# Mutational analysis of a minibinder against FliS

The binder covered a largely helical surface of the flagellar export chaperone FliS from Acidithiobacillus, where hydrophobic side chains lay among charged and polar ones. All structures and binding effects described here were computed rather than measured.

Target sequence: MPLSLPMEEARNVSMQQLPLMLTADPIRGLSGDRTDGLILLGLEGIVEYMRRIRVAIERRDAAAKKSAMERAQQIVQHLLVNLDEDLPTEQLLRLDSLYRYLLLKLAHANLFNEAQAILACRPIVDDLRGLWMVILSSSSEHSGSFSGQVDFERMLVG

Starting binder, 90 residues: MSKKEKKFEKLSEKAAELAKELFEEIEKAEEAEDEEEKEEAEKKARRLYEKIEKIFEKVSDRYAVRFIIKFNKRLLKETGGGNVFSKKDQ

Folding the sequences together gives this model.
Amino acid sequence: MPLSLPMEEARNVSMQQLPLMLTADPIRGLSGDRTDGLILLGLEGIVEYMRRIRVAIERRDAAAKKSAMERAQQIVQHLLVNLDEDLPTEQLLRLDSLYRYLLLKLAHANLFNEAQAILACRPIVDDLRGLWMVILSSSSEHSGSFSGQVDFERMLVG
Amino acid sequence: MSKKEKKFEKLSEKAAELAKELFEEIEKAEEAEDEEEKEEAEKKARRLYEKIEKIFEKVSDRYAVRFIIKFNKRLLKETGGGNVFSKKDQ
């Protein structure tokens, strides 16, 4: 089976679009097999949805809050579920802990309508970004398989 | 037989029990007509959530991933479109 089967919640979305929807609305520039680019782009998407969540909470806009929260949680959940178990154990545990903590803080903000909890999430995302930049830099050095030879730190800076 | 396995199993069961209690408090708050009742449910919900967070700080193993994801999805579904514990007039 070359394609994943559809999920029940995606009835009005084609089967090929499900992975794209998980990588979110404002960052739909990437899809397919390039997990390195998707990870960093996913983190940027989380930051943008966190901004939208904070604004929605402040404006008491429940529909906007729910929409942005769903998107943010979907990205974090996707990154958490798809963690490569072949990563060095210390890196794997650190990433897992940060993603889990981020999910719980997002849920806190949703449950109690506290924009301050969203602000507490930003250092967590910053830690995730830094850790991934180190991981991806090491993977690029080890593998010759990514012919682009592009350091994601340079891409993000430039 | 392992002490670590027994500890993980007990923490997992405790987190599930706390989550069940949390959802019960959310329901109480939704059904409350009285502000005192709602405030009491919120105080209890906050303590329950804090305990859940502390459990997941202690469990660094990936076995908790599926529970956390299900917990988050359920929580968003139960509360994401509403303001169960939002300030009334602040």

Each round mutated the baseline, the best binder up to that point.

## 1. K73A and F85Y

Binder Lys73, in helix 3, grazed target Gln77, and Phe85, in the tail loop, rested against target Leu111 and Phe112. The variant was predicted to bind far worse and was dropped. Ala73 made no lasting contact, and Tyr85 kept only Phe112. A hydroxyl may suit this hydrophobic patch poorly, although either mutation could have been responsible.

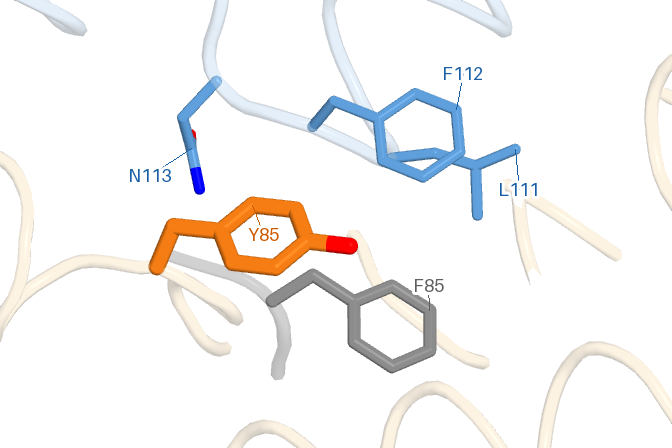
F85Y beside target Leu111, Phe112 and Asn113, with the old side chain gray, the new one orange and target residues blue. Only one of the repeated predictions is pictured each time, with dashes for its possible hydrogen bonds; the discussion ignores those that don't recur across predictions.

## 2. Y49N and D61K

Tyr49, in helix 2, hydrogen-bonded to the target's Leu104 backbone and lay against Ala107, His108, Leu111 and Phe112. Asp61, in helix 3, had no stable partner. According to the model, the pair likely diminished binding greatly, so the baseline stood. The variant could not be placed reliably, perhaps because asparagine cannot cover the surface that the ring did.

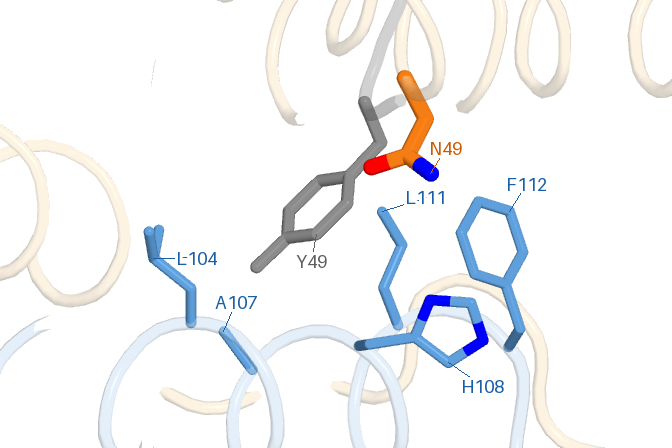
Y49N, overlaid on the earlier pose, near target Leu104, Ala107, His108, Leu111 and Phe112.

## 3. L75I and L76M

In helix 3, Leu75 touched target Leu111, and Leu76 touched target Met69 and Glu70. With both mutations introduced, the predicted complex was about as tight, and neither was kept. Ile75 retained Leu111, while Met76 additionally reached target Lys66 and Gln73. Both positions apparently tolerated similarly sized hydrophobic residues.

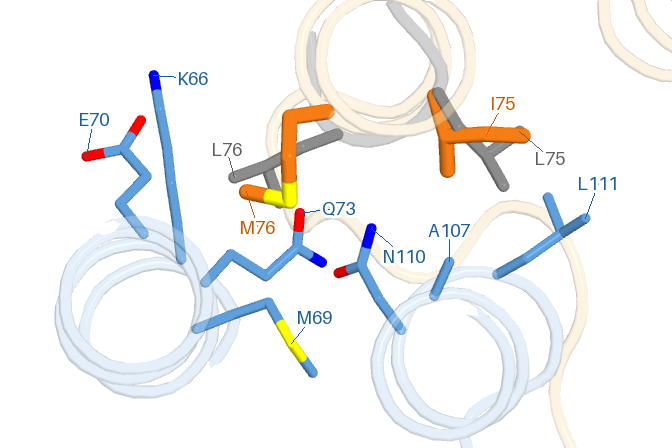
L75I and L76M with target Lys66, Met69, Glu70, Gln73 and Leu111.

## 4. V65F, G80D and F85M

Val65, in helix 3, contacted target Leu80. In the tail, Gly80 skimmed target Ala62, Lys65, Lys66 and Asn110, and Phe85 met Leu111 and Phe112. The variant was computed to be strongly affinity-lowering and was discarded. Its placement was uncertain, so crowding at 65, lost flexibility at 80 and ring removal at 85 all remained possible causes.

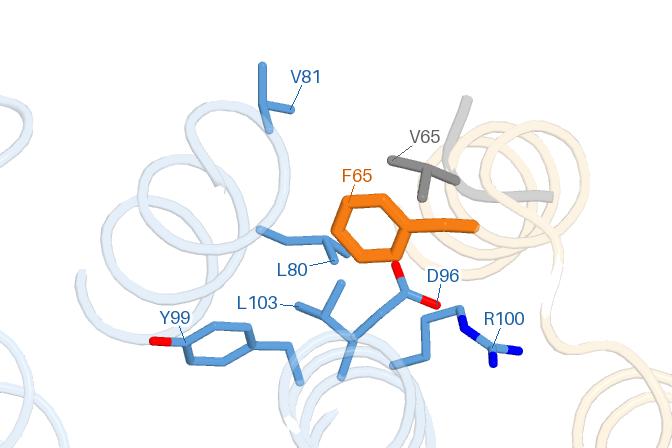
V65F, overlaid on the earlier pose, near target Leu80, Tyr99, Arg100 and Leu103.

## 5. D61W, L75V and G81A

Asp61 lacked a partner, Leu75 met target Leu111, and tail residue Gly81 brushed target Ala62 and Lys66. Engineered into the baseline, these mutations loosened predicted binding and were not retained. Trp61 only grazed target Asp96, Val75 touched Asn110 and Leu111, and Ala81 stayed peripheral. Binder Ile26 and Glu42 lost target Leu111 and Phe112, respectively, suggesting poorer seating on that patch.

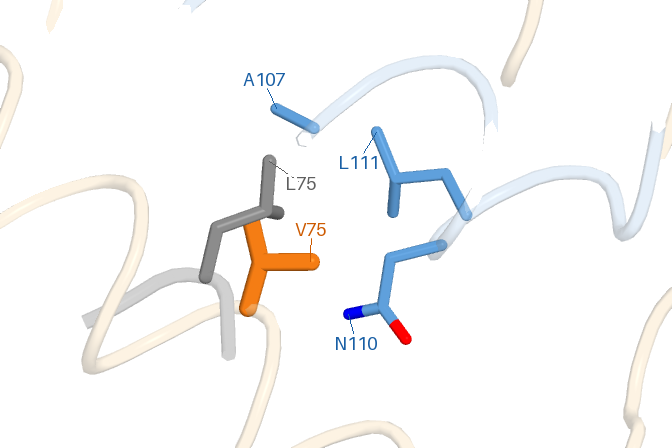
L75V beside target Ala107, Asn110 and Leu111.

## 6. R62Y and L76R

Arg62, in helix 3, formed salt bridges with target Glu85 and Asp96 and a hydrogen bond to the Leu80 backbone. Leu76 lay against target Met69 and Glu70. The prediction flagged a large affinity loss, and the baseline remained. No dependable complex emerged. Tyrosine cannot form those salt bridges, and Arg76 may have been repelled by target Lys66.

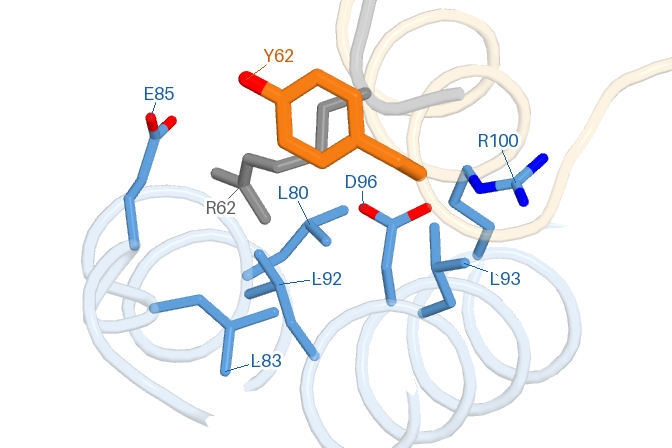
R62Y, overlaid on the earlier pose, near target Leu80, Glu85 and Asp96.

## 7. Y49F and K87A

Tyr49 combined ring packing with its hydrogen bond to target Leu104, while tail residue Lys87 lightly touched target Arg60. The variant was predicted to bind better and became the baseline. Phe49 lay against target Ala107, His108 and Phe112, and Ala87 met Asn113. The hydroxyl thus seemed dispensable, and removing a positive charge near Arg60 may have helped, but the effects were not separated.

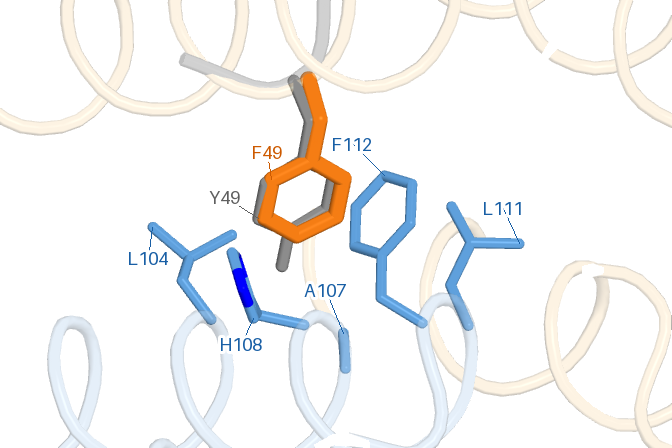
Y49F among target Leu104, Ala107, His108, Leu111 and Phe112.

## 8. S86N

Ser86, in the tail, grazed target Phe112. According to the model, the mutation likely had little effect on binding, and it was not adopted. Asn86 brushed target Asn113 instead, apparently exchanging one marginal contact for another.

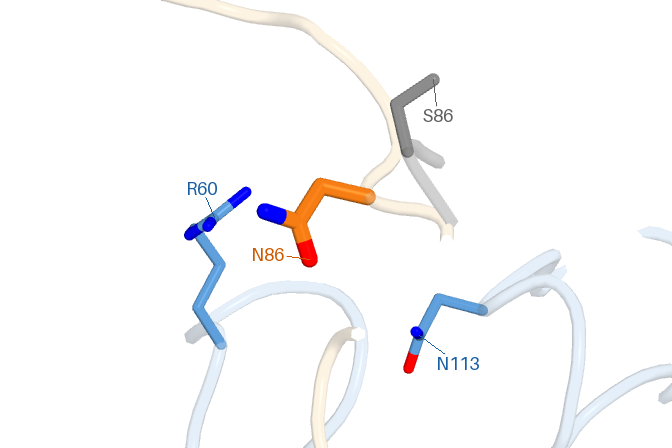
S86N near target Arg60 and Asn113.

## 9. E53T, D61P and S86L

Glu53, in helix 2, formed a salt bridge with target Lys105. Asp61 remained unpartnered, and Ser86 skimmed target Phe112. With these mutations, the modelled complex was tighter, and all three were carried forward.

Thr53 and Leu86 made only glancing contacts, but Pro61 nestled against target Leu93, Asp96, Ser97 and Arg100. Nearby, binder Ala64 gained target Arg100, and Val65 gained Tyr99 and Leu103. Proline suits helix starts and removed a charge near target Asp96, making it a plausible but unproven contributor.

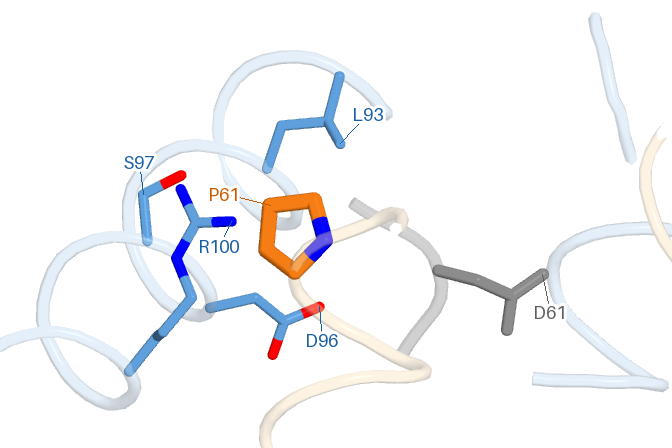
D61P against target Leu93, Asp96, Ser97 and Arg100, with the old binder overlaid on the new pose.

## 10. V84S

Tail residue Val84 made slight contact with target Asn113. The variant was computed to be roughly affinity-preserving, and the baseline was unchanged. Ser84 had no persistent partner, suggesting that this side chain mattered little. Backbone hydrogen bonds from binder Gly81 and Gly82 to target Lys65 disappeared without evident cost.

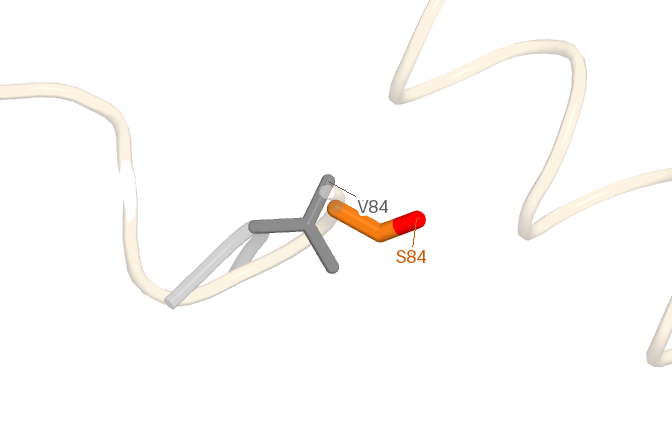
V84S, with no target residue close enough to be drawn.

## 11. Y63R, V65A and V84S

Tyr63, in helix 3, had no stable target contact, and Val84 grazed target Asn113. Val65 sat among target Leu80, Tyr99, Arg100 and Leu103. Together the mutations loosened predicted binding and were set aside. Arg63 found no partner, Ser84 hydrogen-bonded to Asn113, and Ala65 kept only Leu80. Since V84S alone had been neutral, lost packing at 65 was a likely cause.

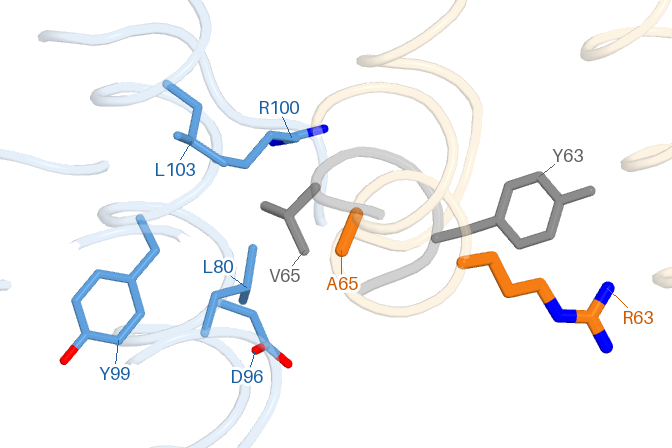
V65A and Y63R near target Leu80, Tyr99, Arg100 and Leu103.

## 12. V65A, R66K and K73R

Along helix 3, Val65 occupied the same hollow, Arg66 had no regular partner, and Lys73 hydrogen-bonded to target Gln77. The model flagged an affinity loss, so the baseline held. Lys66 stayed unengaged and Arg73 preserved the hydrogen bond, but Ala65 again retained only target Leu80. The conservative nature of the other mutations pointed toward position 65.

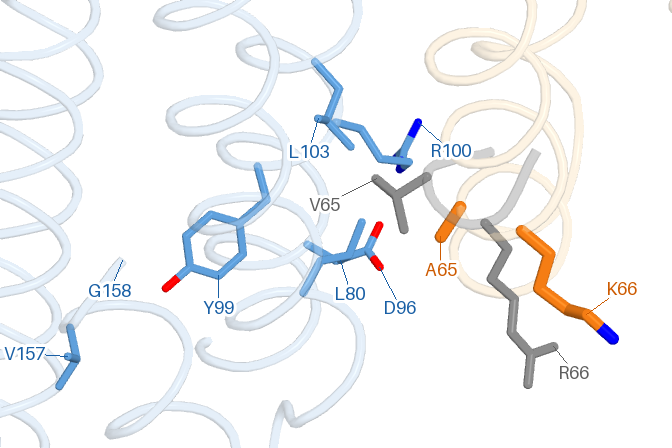
V65A and R66K near target Leu80, Asp96, Tyr99, Arg100 and Leu103.

## 13. G82L

The backbone of tail residue Gly82 hydrogen-bonded to target Lys65 and Asn113. The variant was predicted to bind worse and was dropped. Leu82 lost those bonds and merely brushed target Ala62, while binder Arg62 lost its salt bridge to target Asp96. Glycine probably allowed a close backbone approach that leucine hindered.

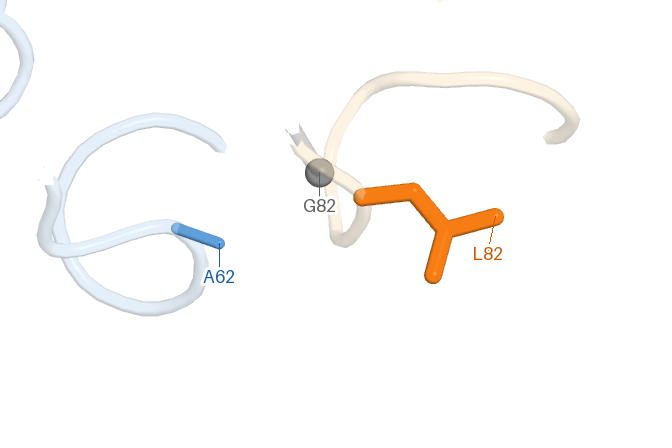
G82L beside target Ala62.

## 14. L22R, I68L and F85M

Leu22, in helix 1, touched target Leu111. Ile68, in helix 3, touched target Leu103 and Leu104, and Phe85 covered Leu111 and Phe112. The model indicated that this set likely diminished binding severely, and it was discarded. No trustworthy placement was found. A charge beside Leu111 and loss of the ring could each have disrupted the hydrophobic patch.

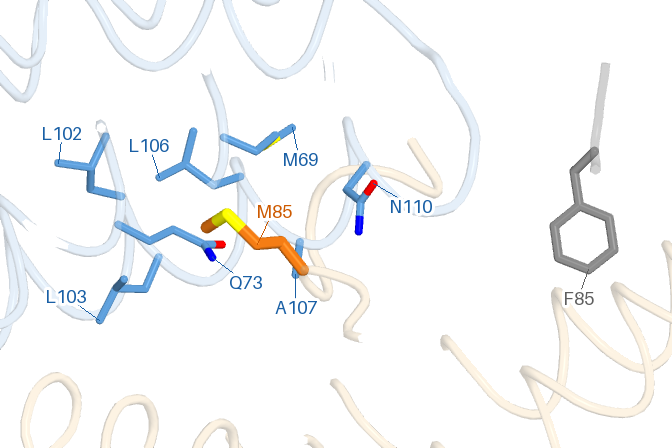
F85M, overlaid on the earlier pose, with target Met69, Gln73, Leu103, Ala107 and Asn110.

## 15. V65A and I68A

Val65 and Ile68, a helical turn apart, together covered target Leu80, Tyr99, Arg100, Leu103 and Leu104. With both shortened, the predicted complex was weaker, and the baseline stayed. Ala65 retained only Leu80 and Ala68 only Leu103, consistent with a need for more hydrophobic bulk here.

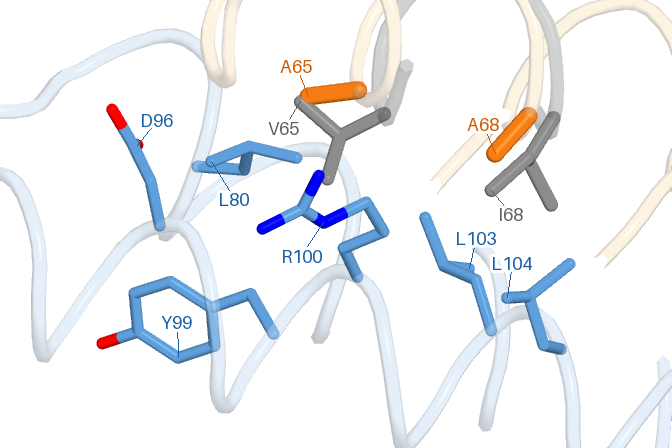
V65A and I68A facing target Leu80, Tyr99, Arg100, Leu103 and Leu104.

## 16. T53E and L76I

Thr53 grazed target Leu104, and Leu76 contacted target Lys66, Met69 and Glu70. The variant was computed to be approximately affinity-preserving and was not kept. Ile76 held the same partners, while Glu53 brushed target Leu104 and His108 without regaining its salt bridge. This suggested that E53T had contributed little in round 9.

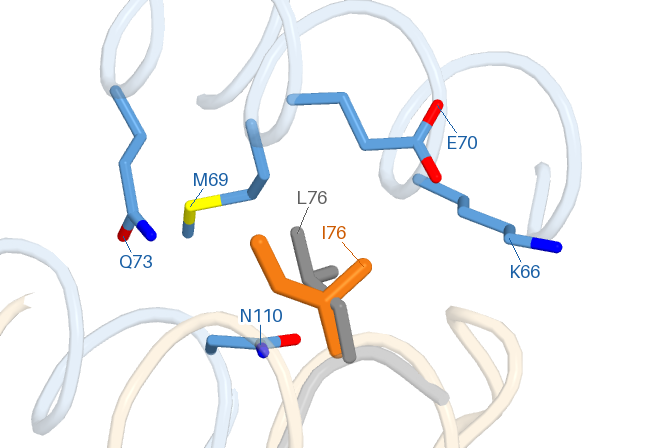
L76I against target Lys66, Met69 and Glu70.

## 17. N83F

Tail residue Asn83 lightly touched target Arg60, Lys65 and Asn113. Engineered into the baseline, the mutation tightened predicted binding and was retained. Phe83 settled among target Ile57, Arg60, Asp61, Ala62, Lys65 and Asn113. Its ring probably buried Ile57 and the aliphatic portions of the charged side chains, a surface that asparagine had scarcely used.

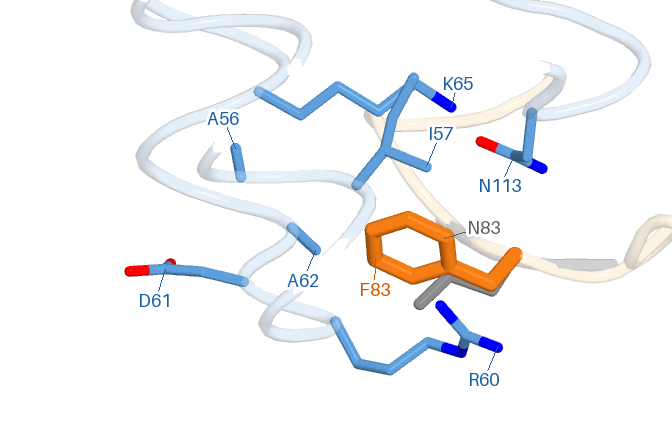
N83F among target Ile57, Arg60, Asp61, Ala62, Lys65 and Asn113.

## 18. P61D and N72F

Pro61 contacted target Leu93, Asp96, Ser97 and Arg100. Asn72, midway along helix 3, hydrogen-bonded to the target's Leu103 backbone and touched Ala107. The prediction flagged a large affinity loss, and neither mutation was kept. The binder shifted, Asp61 disengaged, and Phe72 lay against target Arg100 and Leu103. Losing the proline packing, the hydrogen bond or both may have unseated the helix.

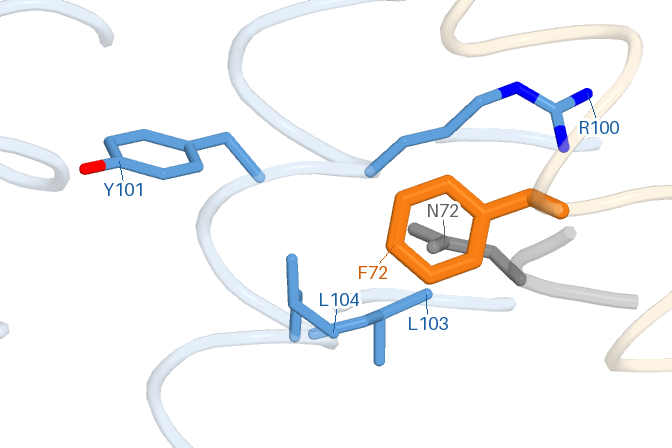
N72F near target Arg100, Tyr101, Leu103 and Leu104, with the old binder overlaid on the new pose.

## Final design and target preferences

The best design came from round 17 and carried Y49F, E53T, D61P, N83F, S86L and K87A. It was predicted to bind far better than the starting binder, with a confidently modelled interface.

Final sequence: MSKKEKKFEKLSEKAAELAKELFEEIEKAEEAEDEEEKEEAEKKARRLFEKITKIFEKVSPRYAVRFIIKFNKRLLKETGGGFVFLAKDQ

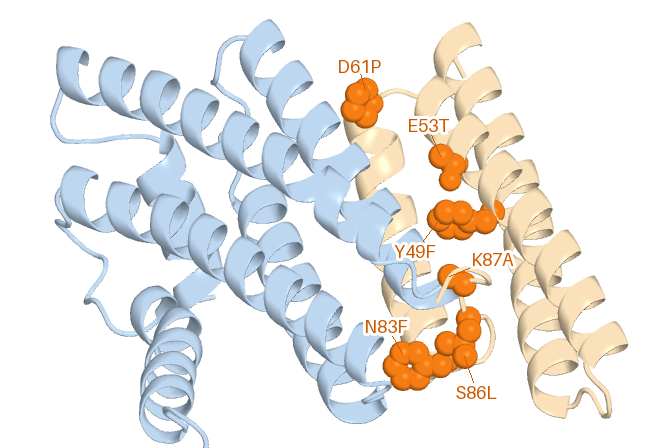
The final complex, with the target pale blue, the binder pale orange and side chains that differ from the start as orange spheres.

The predictions favored hydrophobic coverage of target Leu111 and Phe112, supplied by binder Leu22, Ile26, Phe49, Leu75 and Phe85. Along helix 3, they favored compact Pro61 and aliphatic Val65 and Ile68 against the surface around target Arg100 and Leu103. Binder Arg62 paired with target Asp96, and Asn72 bonded to the target backbone. In the tail, single mutations supported glycine at 82 and an aromatic ring at 83, beside target Ile57 and Lys65.

Binder positions 53, 84 and 86 appeared tolerant, as did 76 toward other hydrophobic residues. The predictions disfavored a bulky residue at 82. They also argued against alanine at 65, polar or charged residues at 22 and 49, and replacement of Arg62, Asn72 or Phe85, although those changes were only tested in combination.